Minibinder mutants against 2-C-methyl-D-erythritol 2,4-cyclodiphosphate synthase

The target is 2-C-methyl-D-erythritol 2,4-cyclodiphosphate synthase from Enterococcus faecalis.

Target sequence: MIRIGQGFDVHQLVPQRPLIIGGVTLPYEKGLLGHSDADVLTHAIIDAILGAAGLGDIGQLFPETDPQFKNANSVNLLKKVNEKVGRSGFTIGNIDCTILAEEPKMSPYLAEMKKNLAASCHLAVTQVNIKATTMETMGFVGKKEGIGAIAVALLEK

Starting binder sequence: GPNYSAELDGKGKITAELAGKKVTFDAADKNEVAAALEQLMNIMEAQPDPKAKREAMKDFQALVREFDRKFIANREMLHQ

This is the structural model for those sequences.
Amino acid sequence: MIRIGQGFDVHQLVPQRPLIIGGVTLPYEKGLLGHSDADVLTHAIIDAILGAAGLGDIGQLFPETDPQFKNANSVNLLKKVNEKVGRSGFTIGNIDCTILAEEPKMSPYLAEMKKNLAASCHLAVTQVNIKATTMETMGFVGKKEGIGAIAVALLEK
Amino acid sequence: GPNYSAELDGKGKITAELAGKKVTFDAADKNEVAAALEQLMNIMEAQPDPKAKREAMKDFQALVREFDRKFIANREMLHQ
């Protein structure tokens, strides 16, 4: 049985926070605002996987009101999600995602992001595809005020 | 209406349309499903202007939801 899900996440760029995407800290003057480490790409992937498994979304599993998730490392949350869908009988087949950003350039960091995300889910790097594009369709992303991500996950049971 | 569609036939093939481009794939073949999703994301990213990209992204998200319903329906057609 093939199941698919999708995730979409957006976070505001603010001064004096690290920019963390796909578990990689990027050199940049701003970072993403959030209760966790605000790793927008990993959040979109979590939602895609949970959606495919019919297990809700990131906010249901890791509520912002729960202090144990304050400043949480999103790649570690992804590891927990992989374990949860595995216990439900699913295996992850493919993850395809796109970072929506004007700046910084993502291309130098995509390989490390793939490595981190694939390792978190016990996947080969060839099962995780990451692209980046500029997205004027999201006003504040196109104005360099935020970064977004969209992800799709294919699961099998 | 929307600039997307998805139709499942009686042989388990889905024909999807996004931004005027069609992709056909076997709903039960994970390699064809993965390739189709990649093609549709490429179509979304290749749209020429910000308005077209925004509409294609919204339509792509709707298509993914339709595909999951089609996968469930296809499994039920294959009976039990």

All structures and changes in binding described here are computed predictions, unconfirmed by measurement.

1. Q: What does V64I, in the binder's second helix, do to the starting design? A: The rank hardly moves, so valine stays. Isoleucine keeps valine's contacts with target I4, G5 and Q6 but loses target V152. Its extra carbon seems to add no useful packing.

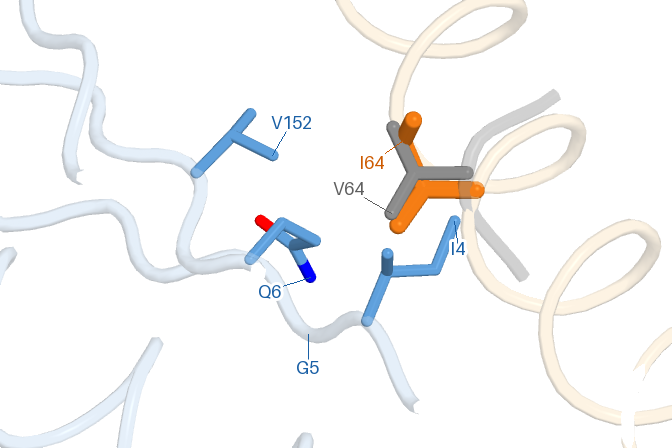
V64I beside target I4, G5, Q6 and V152, with the old side chain gray, the new one orange and target residues blue. The close-ups each come from a single predicted structure, whose polar contacts are dashed; some don't hold up in repeat predictions, and the text doesn't count them.

2. Q: How does E17T, in the binder's second strand, fare? A: The predicted effect is neutral, and the mutation is dropped. Neither side chain makes lasting contact with the target, which probably explains why removing the charge matters little.

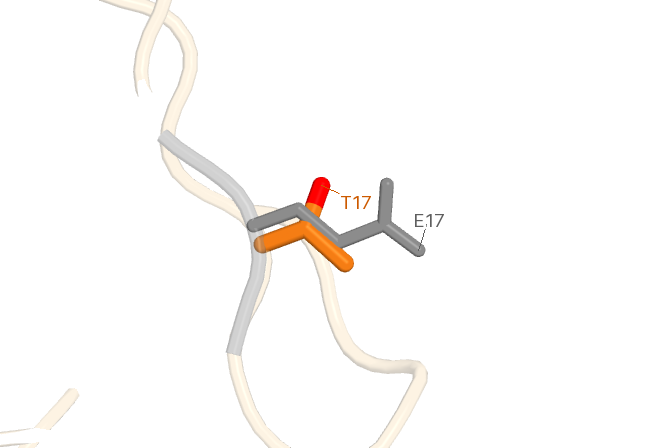
E17T, with no target residue near enough to draw.

3. Q: What follows from A28I/M57Y, in a loop and the second helix? A: The mutant ranks lower than the start. Binder A28 originally grazes target I2, while M57 lies against target F8 and M138. Both replacements are bulkier and may crowd the interface, but the mutant cannot be placed reliably, and neither mutation can be singled out.

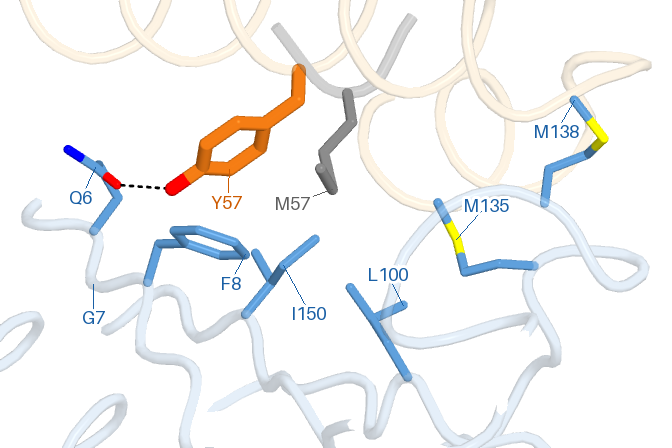
M57Y among target residues including F8, L100, M135 and M138.

4. Q: How does E45S/Q61N, with a mutation in each helix, compare with the start? A: It is predicted to bind more weakly. In the start, binder E45 hydrogen-bonds to target T98, and binder Q61 to target Q6. The shorter replacements may not reach these partners, although the modelled complex is too uncertain to show this.

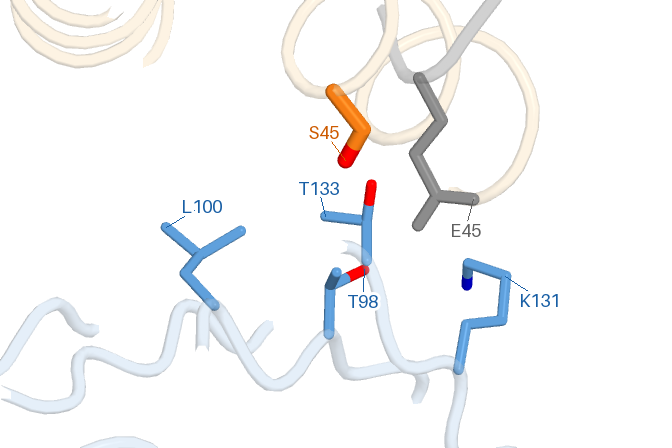
E45S with target T98, L100, K131 and T133.

5. Q: What does D49S/F71L, in a loop and the second helix, do? A: It ranks far higher and becomes the best design so far. Leucine takes over phenylalanine's contacts with target I2 and I4, while position 49 has no stable contact before or after. Binder V33, M41 and I72 gain packing with target I2, V152 and R3, respectively, though some other contacts lapse. The smaller leucine may let the helices settle better, but losing the loop's charge could also contribute.

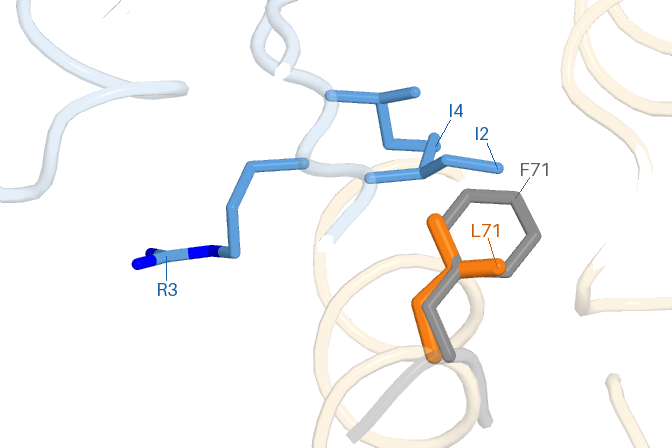
F71L beside target I2, R3 and I4.

6. Q: What is the effect of E38S, in the first helix? A: The predicted effect is positive, and the mutation is carried forward. Glutamate holds a negative charge close to target D96, which is also negative. Serine hydrogen-bonds to that aspartate instead, so a likely repulsion gives way to an attraction. Binder A34 also regains contact with target N94.

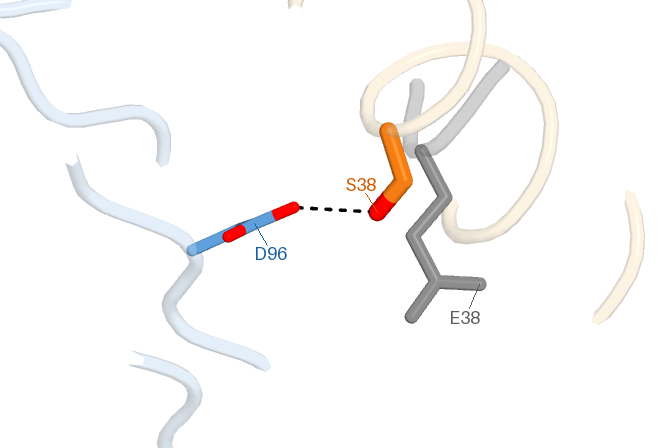
E38S beside target D96.

7. Q: How does P50G, at the start of the second helix, rank? A: It is about level with the best design so far and is set aside. Proline has no persistent contact here, and glycine only brushes target M138. Binder S49 gains a hydrogen bond to target E136 while binder M57 leaves target F8, changes that may offset each other.

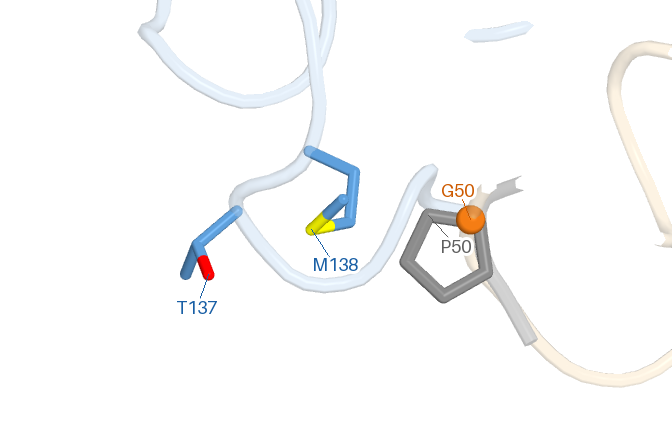
P50G near target T137 and M138.

8. Q: What happens with V64L, in the second helix? A: The mutant is inferior by the score. Valine rests against target I4, G5 and Q6, whereas leucine meets Q6 and V152, and the hydrogen bond from binder S38 to target D96 disappears. Since the equally large isoleucine is tolerated in mutant 1, leucine's shape is a likelier cause than its size.

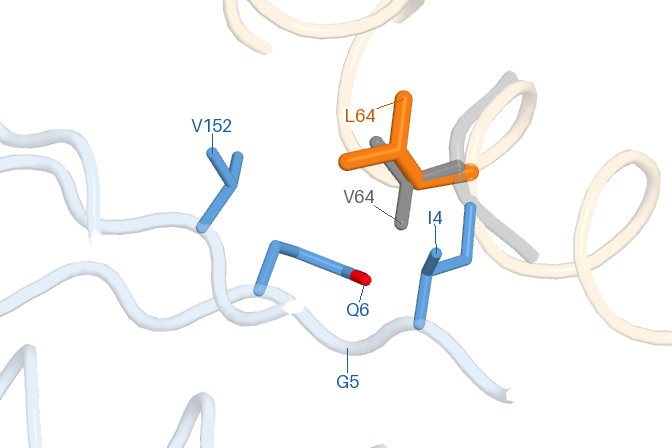
V64L with target I4, G5, Q6 and V152.

9. Q: How does K30Y/V64L/D68W, spanning both helices, fare? A: It ranks far lower, with no dependable binding arrangement. The aromatic replacements cannot form the salt bridges from binder K30 to target E156 and from binder D68 to target R3. Those losses plausibly add to the cost of V64L, though their separate shares are unknown.

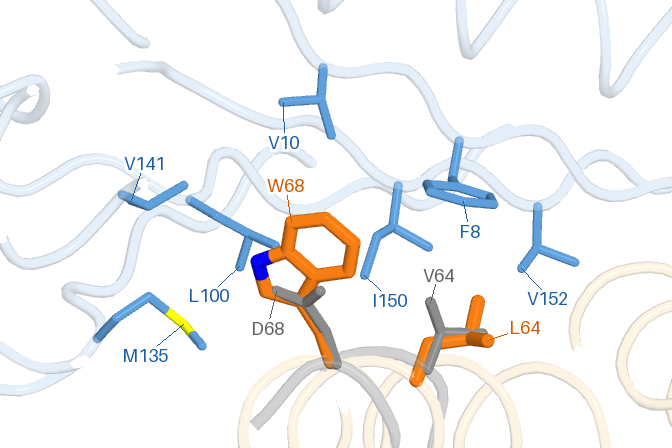
D68W and V64L, with the previous binder overlaid on the mutant's pose, near target residues including F8, L100, M135 and I150.

10. Q: What does F60I/R75S, in the second helix, change? A: Predicted binding stays much the same, and neither mutation is kept. Packing fades to a light touch at both sites, from target I150 and V152 to just I150 at position 60, and against target M1 at position 75. A new salt bridge between binder E45 and target K131 may compensate.

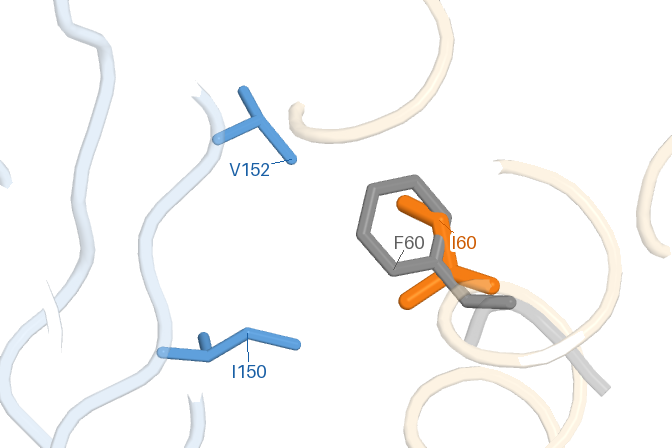
F60I beside target I150 and V152.

11. Q: Where does N42V/P50T, with a mutation in each helix, rank? A: It roughly ties with the best design so far, which stays. Valine gives up asparagine's faint contact with target K131, while the new threonine and binder K53 both settle against target M138. Extra packing on this target loop appears to bring little net benefit.

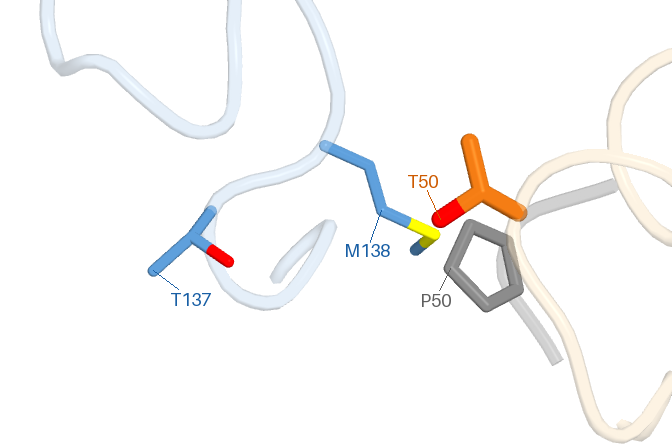
P50T near target T137 and M138.

12. Q: What comes of P50G/R65P/R75D, all in the second helix? A: The mutant is predicted to bind more tightly and becomes the best design so far. Glycine grazes target M138, proline loses arginine's slight contact with target Q6, and position 75 still lies against target M1. These contacts do not explain the gain, and proline usually strains a helix. P50G alone is neutral, which points to the arginine replacements or to the combination.

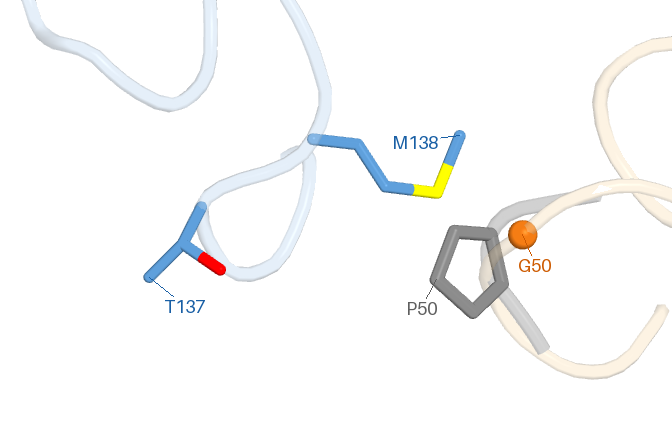
P50G with target T137 and M138.

13. Q: How does V64N, in the second helix, compare? A: The rank is essentially unchanged, so valine remains. Asparagine gives up packing with target I4 and G5, but its amide hydrogen-bonds to target Q6, and binder E45 gains a salt bridge to target K131. Polar contacts seem to make up for the lost packing.

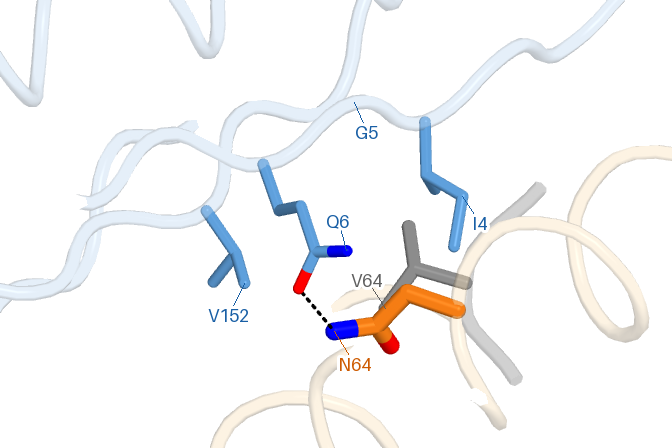
V64N beside target I4, G5, Q6 and V152.

14. Q: What does L37F/E45L/Q61H, across both helices, do? A: The predicted effect is strongly negative. Beforehand, binder L37 sits against target I4 and V152, binder E45 hydrogen-bonds to target T98, and binder Q61 meets target Q6 and F8. Phenylalanine may be too bulky, and leucine's side chain cannot hydrogen-bond. The mutant has no trustworthy placement, however, so the cause remains open.

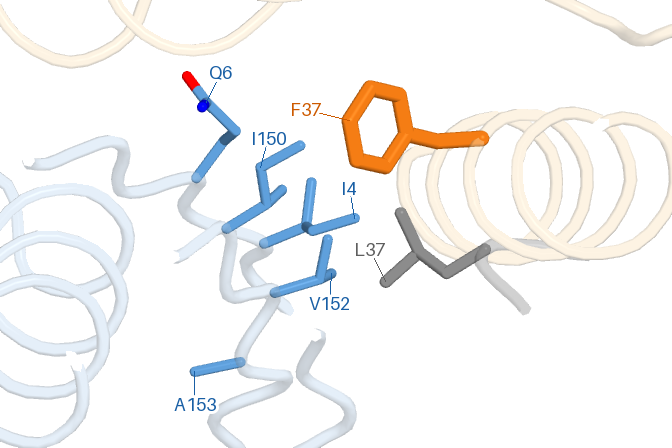
L37F among target I4, Q6, I150, V152 and A153.

15. Q: How does A34S/E45Y/D68T, also across both helices, fare? A: It is far inferior by the score. Serine adds a hydrogen bond to target N94, and tyrosine keeps one to target T98. Threonine, however, loses aspartate's salt bridge to target R3 and its hydrogen bond to the backbone of target I4. That loss is a plausible cause, though it is not tested alone, and binder M41 also leaves target D96 and C97.

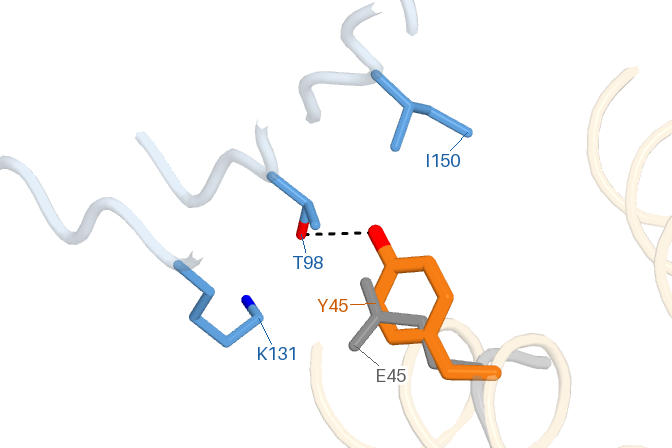
E45Y with target T98, K131 and I150.

16. Q: What is the result of F67I/D75Y, toward the end of the second helix? A: The mutant ranks about the same and is not adopted. Position 67 still contacts target I4, and position 75 target M1. Isoleucine seems an adequate nonpolar substitute for the ring, while position 75 appears to accept quite different side chains.

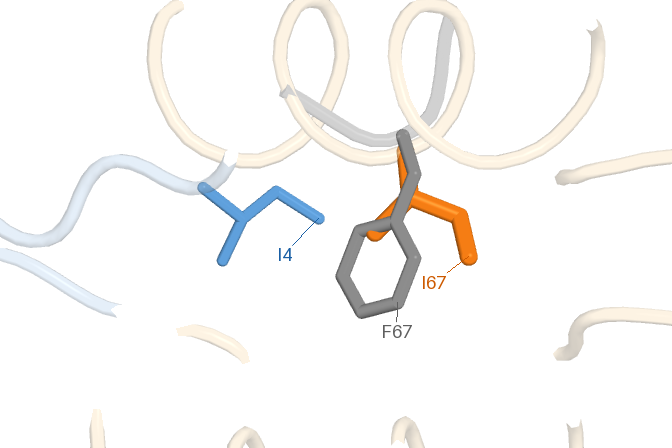
F67I beside target I4.

17. Q: What happens with M41I/I72R, a mutation in each helix? A: Binding is predicted to be weaker. Isoleucine retains methionine's contacts with target D96 and V152 but loses C97. Arginine still lies against target R3, now setting two positive charges side by side. Lost packing, repulsion or both may outweigh new hydrogen bonds from binder K53 to target T133 and the T134 backbone.

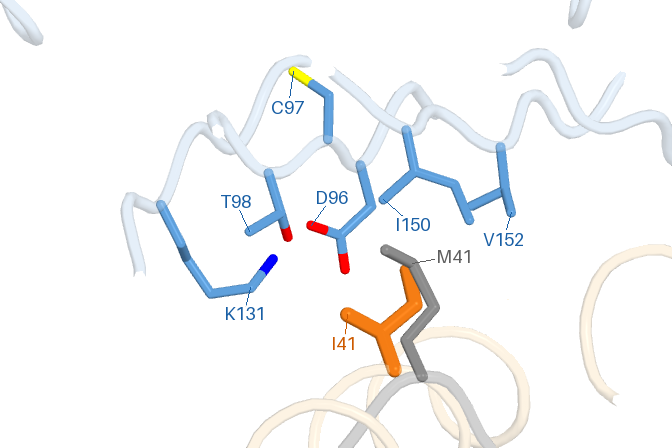
M41I among target residues including D96, C97 and V152.

18. Q: How does M44F/F60L, in the first and second helices, rank? A: It is slightly superior by the score and is kept. F44 preserves contact with target I150 and adds T98, while the smaller L60 loses target V152 and only skims I150. Binder E45 gains a salt bridge to target K131, and binder K53 hydrogen-bonds to target T133 and the T134 backbone, but binder S38 loses its bond to target D96. Moving the ring between helices may improve the fit a little, though neither mutation is tested alone.

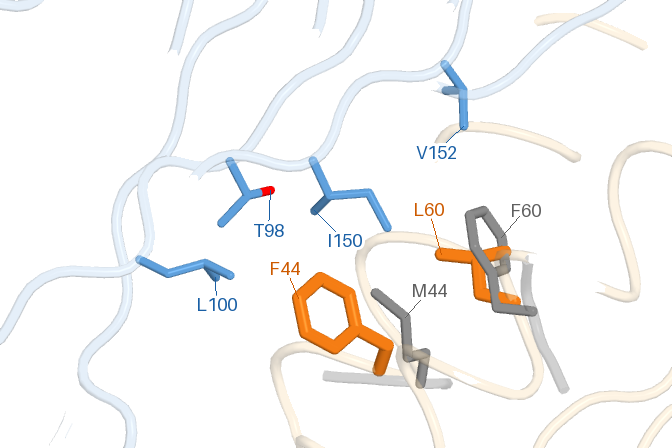
M44F and F60L with target T98, L100, I150 and V152.

The best design overall carries E38S/M44F/D49S/P50G/F60L/R65P/F71L/R75D. It ranks far higher than the start, and its interface is predicted with confidence.

Final binder sequence: GPNYSAELDGKGKITAELAGKKVTFDAADKNEVAAALSQLMNIFEAQPSGKAKREAMKDLQALVPEFDRKLIANDEMLHQ

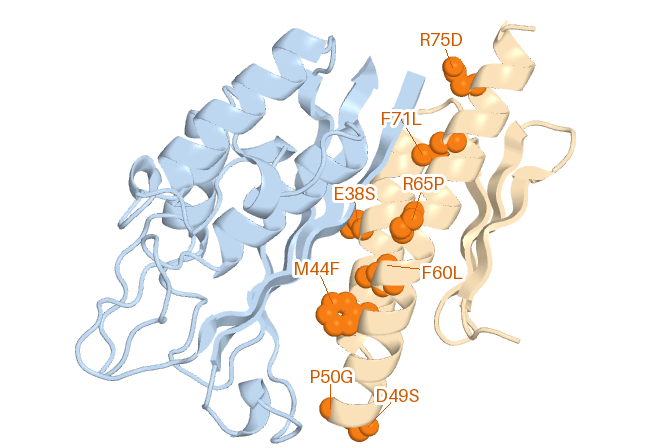
The whole final complex, with the target pale blue, the binder pale orange and side chains that differ from the start as orange spheres.

The predictions favor two helices laying nonpolar side chains across the target's strands. Binder V33, L37, F67 and L71 cover the patch around target I2 and I4, binder M41 and F44 cover the area around target I150, and binder M57 meets target F8 and L100. Polar partners surround this core: binder K30 with target E156, binder D68 with target R3 and the I4 backbone, binder E45 with target T98 and K131, and binder Q61 with target Q6. Mutants replacing any of these polar residues rank lower, although each carries other mutations too.

At binder position 38, the predictions prefer a small, neutral serine to an acid facing target D96. Position 64 accepts valine, isoleucine or asparagine but disfavors leucine, while positions 50, 60, 67 and 75 tolerate the substitutions tried. The rankings argue against like charges beside target D96 and, less certainly, R3. The combined mutants also suggest caution with aromatic replacements at binder positions 30, 37, 57 and 68.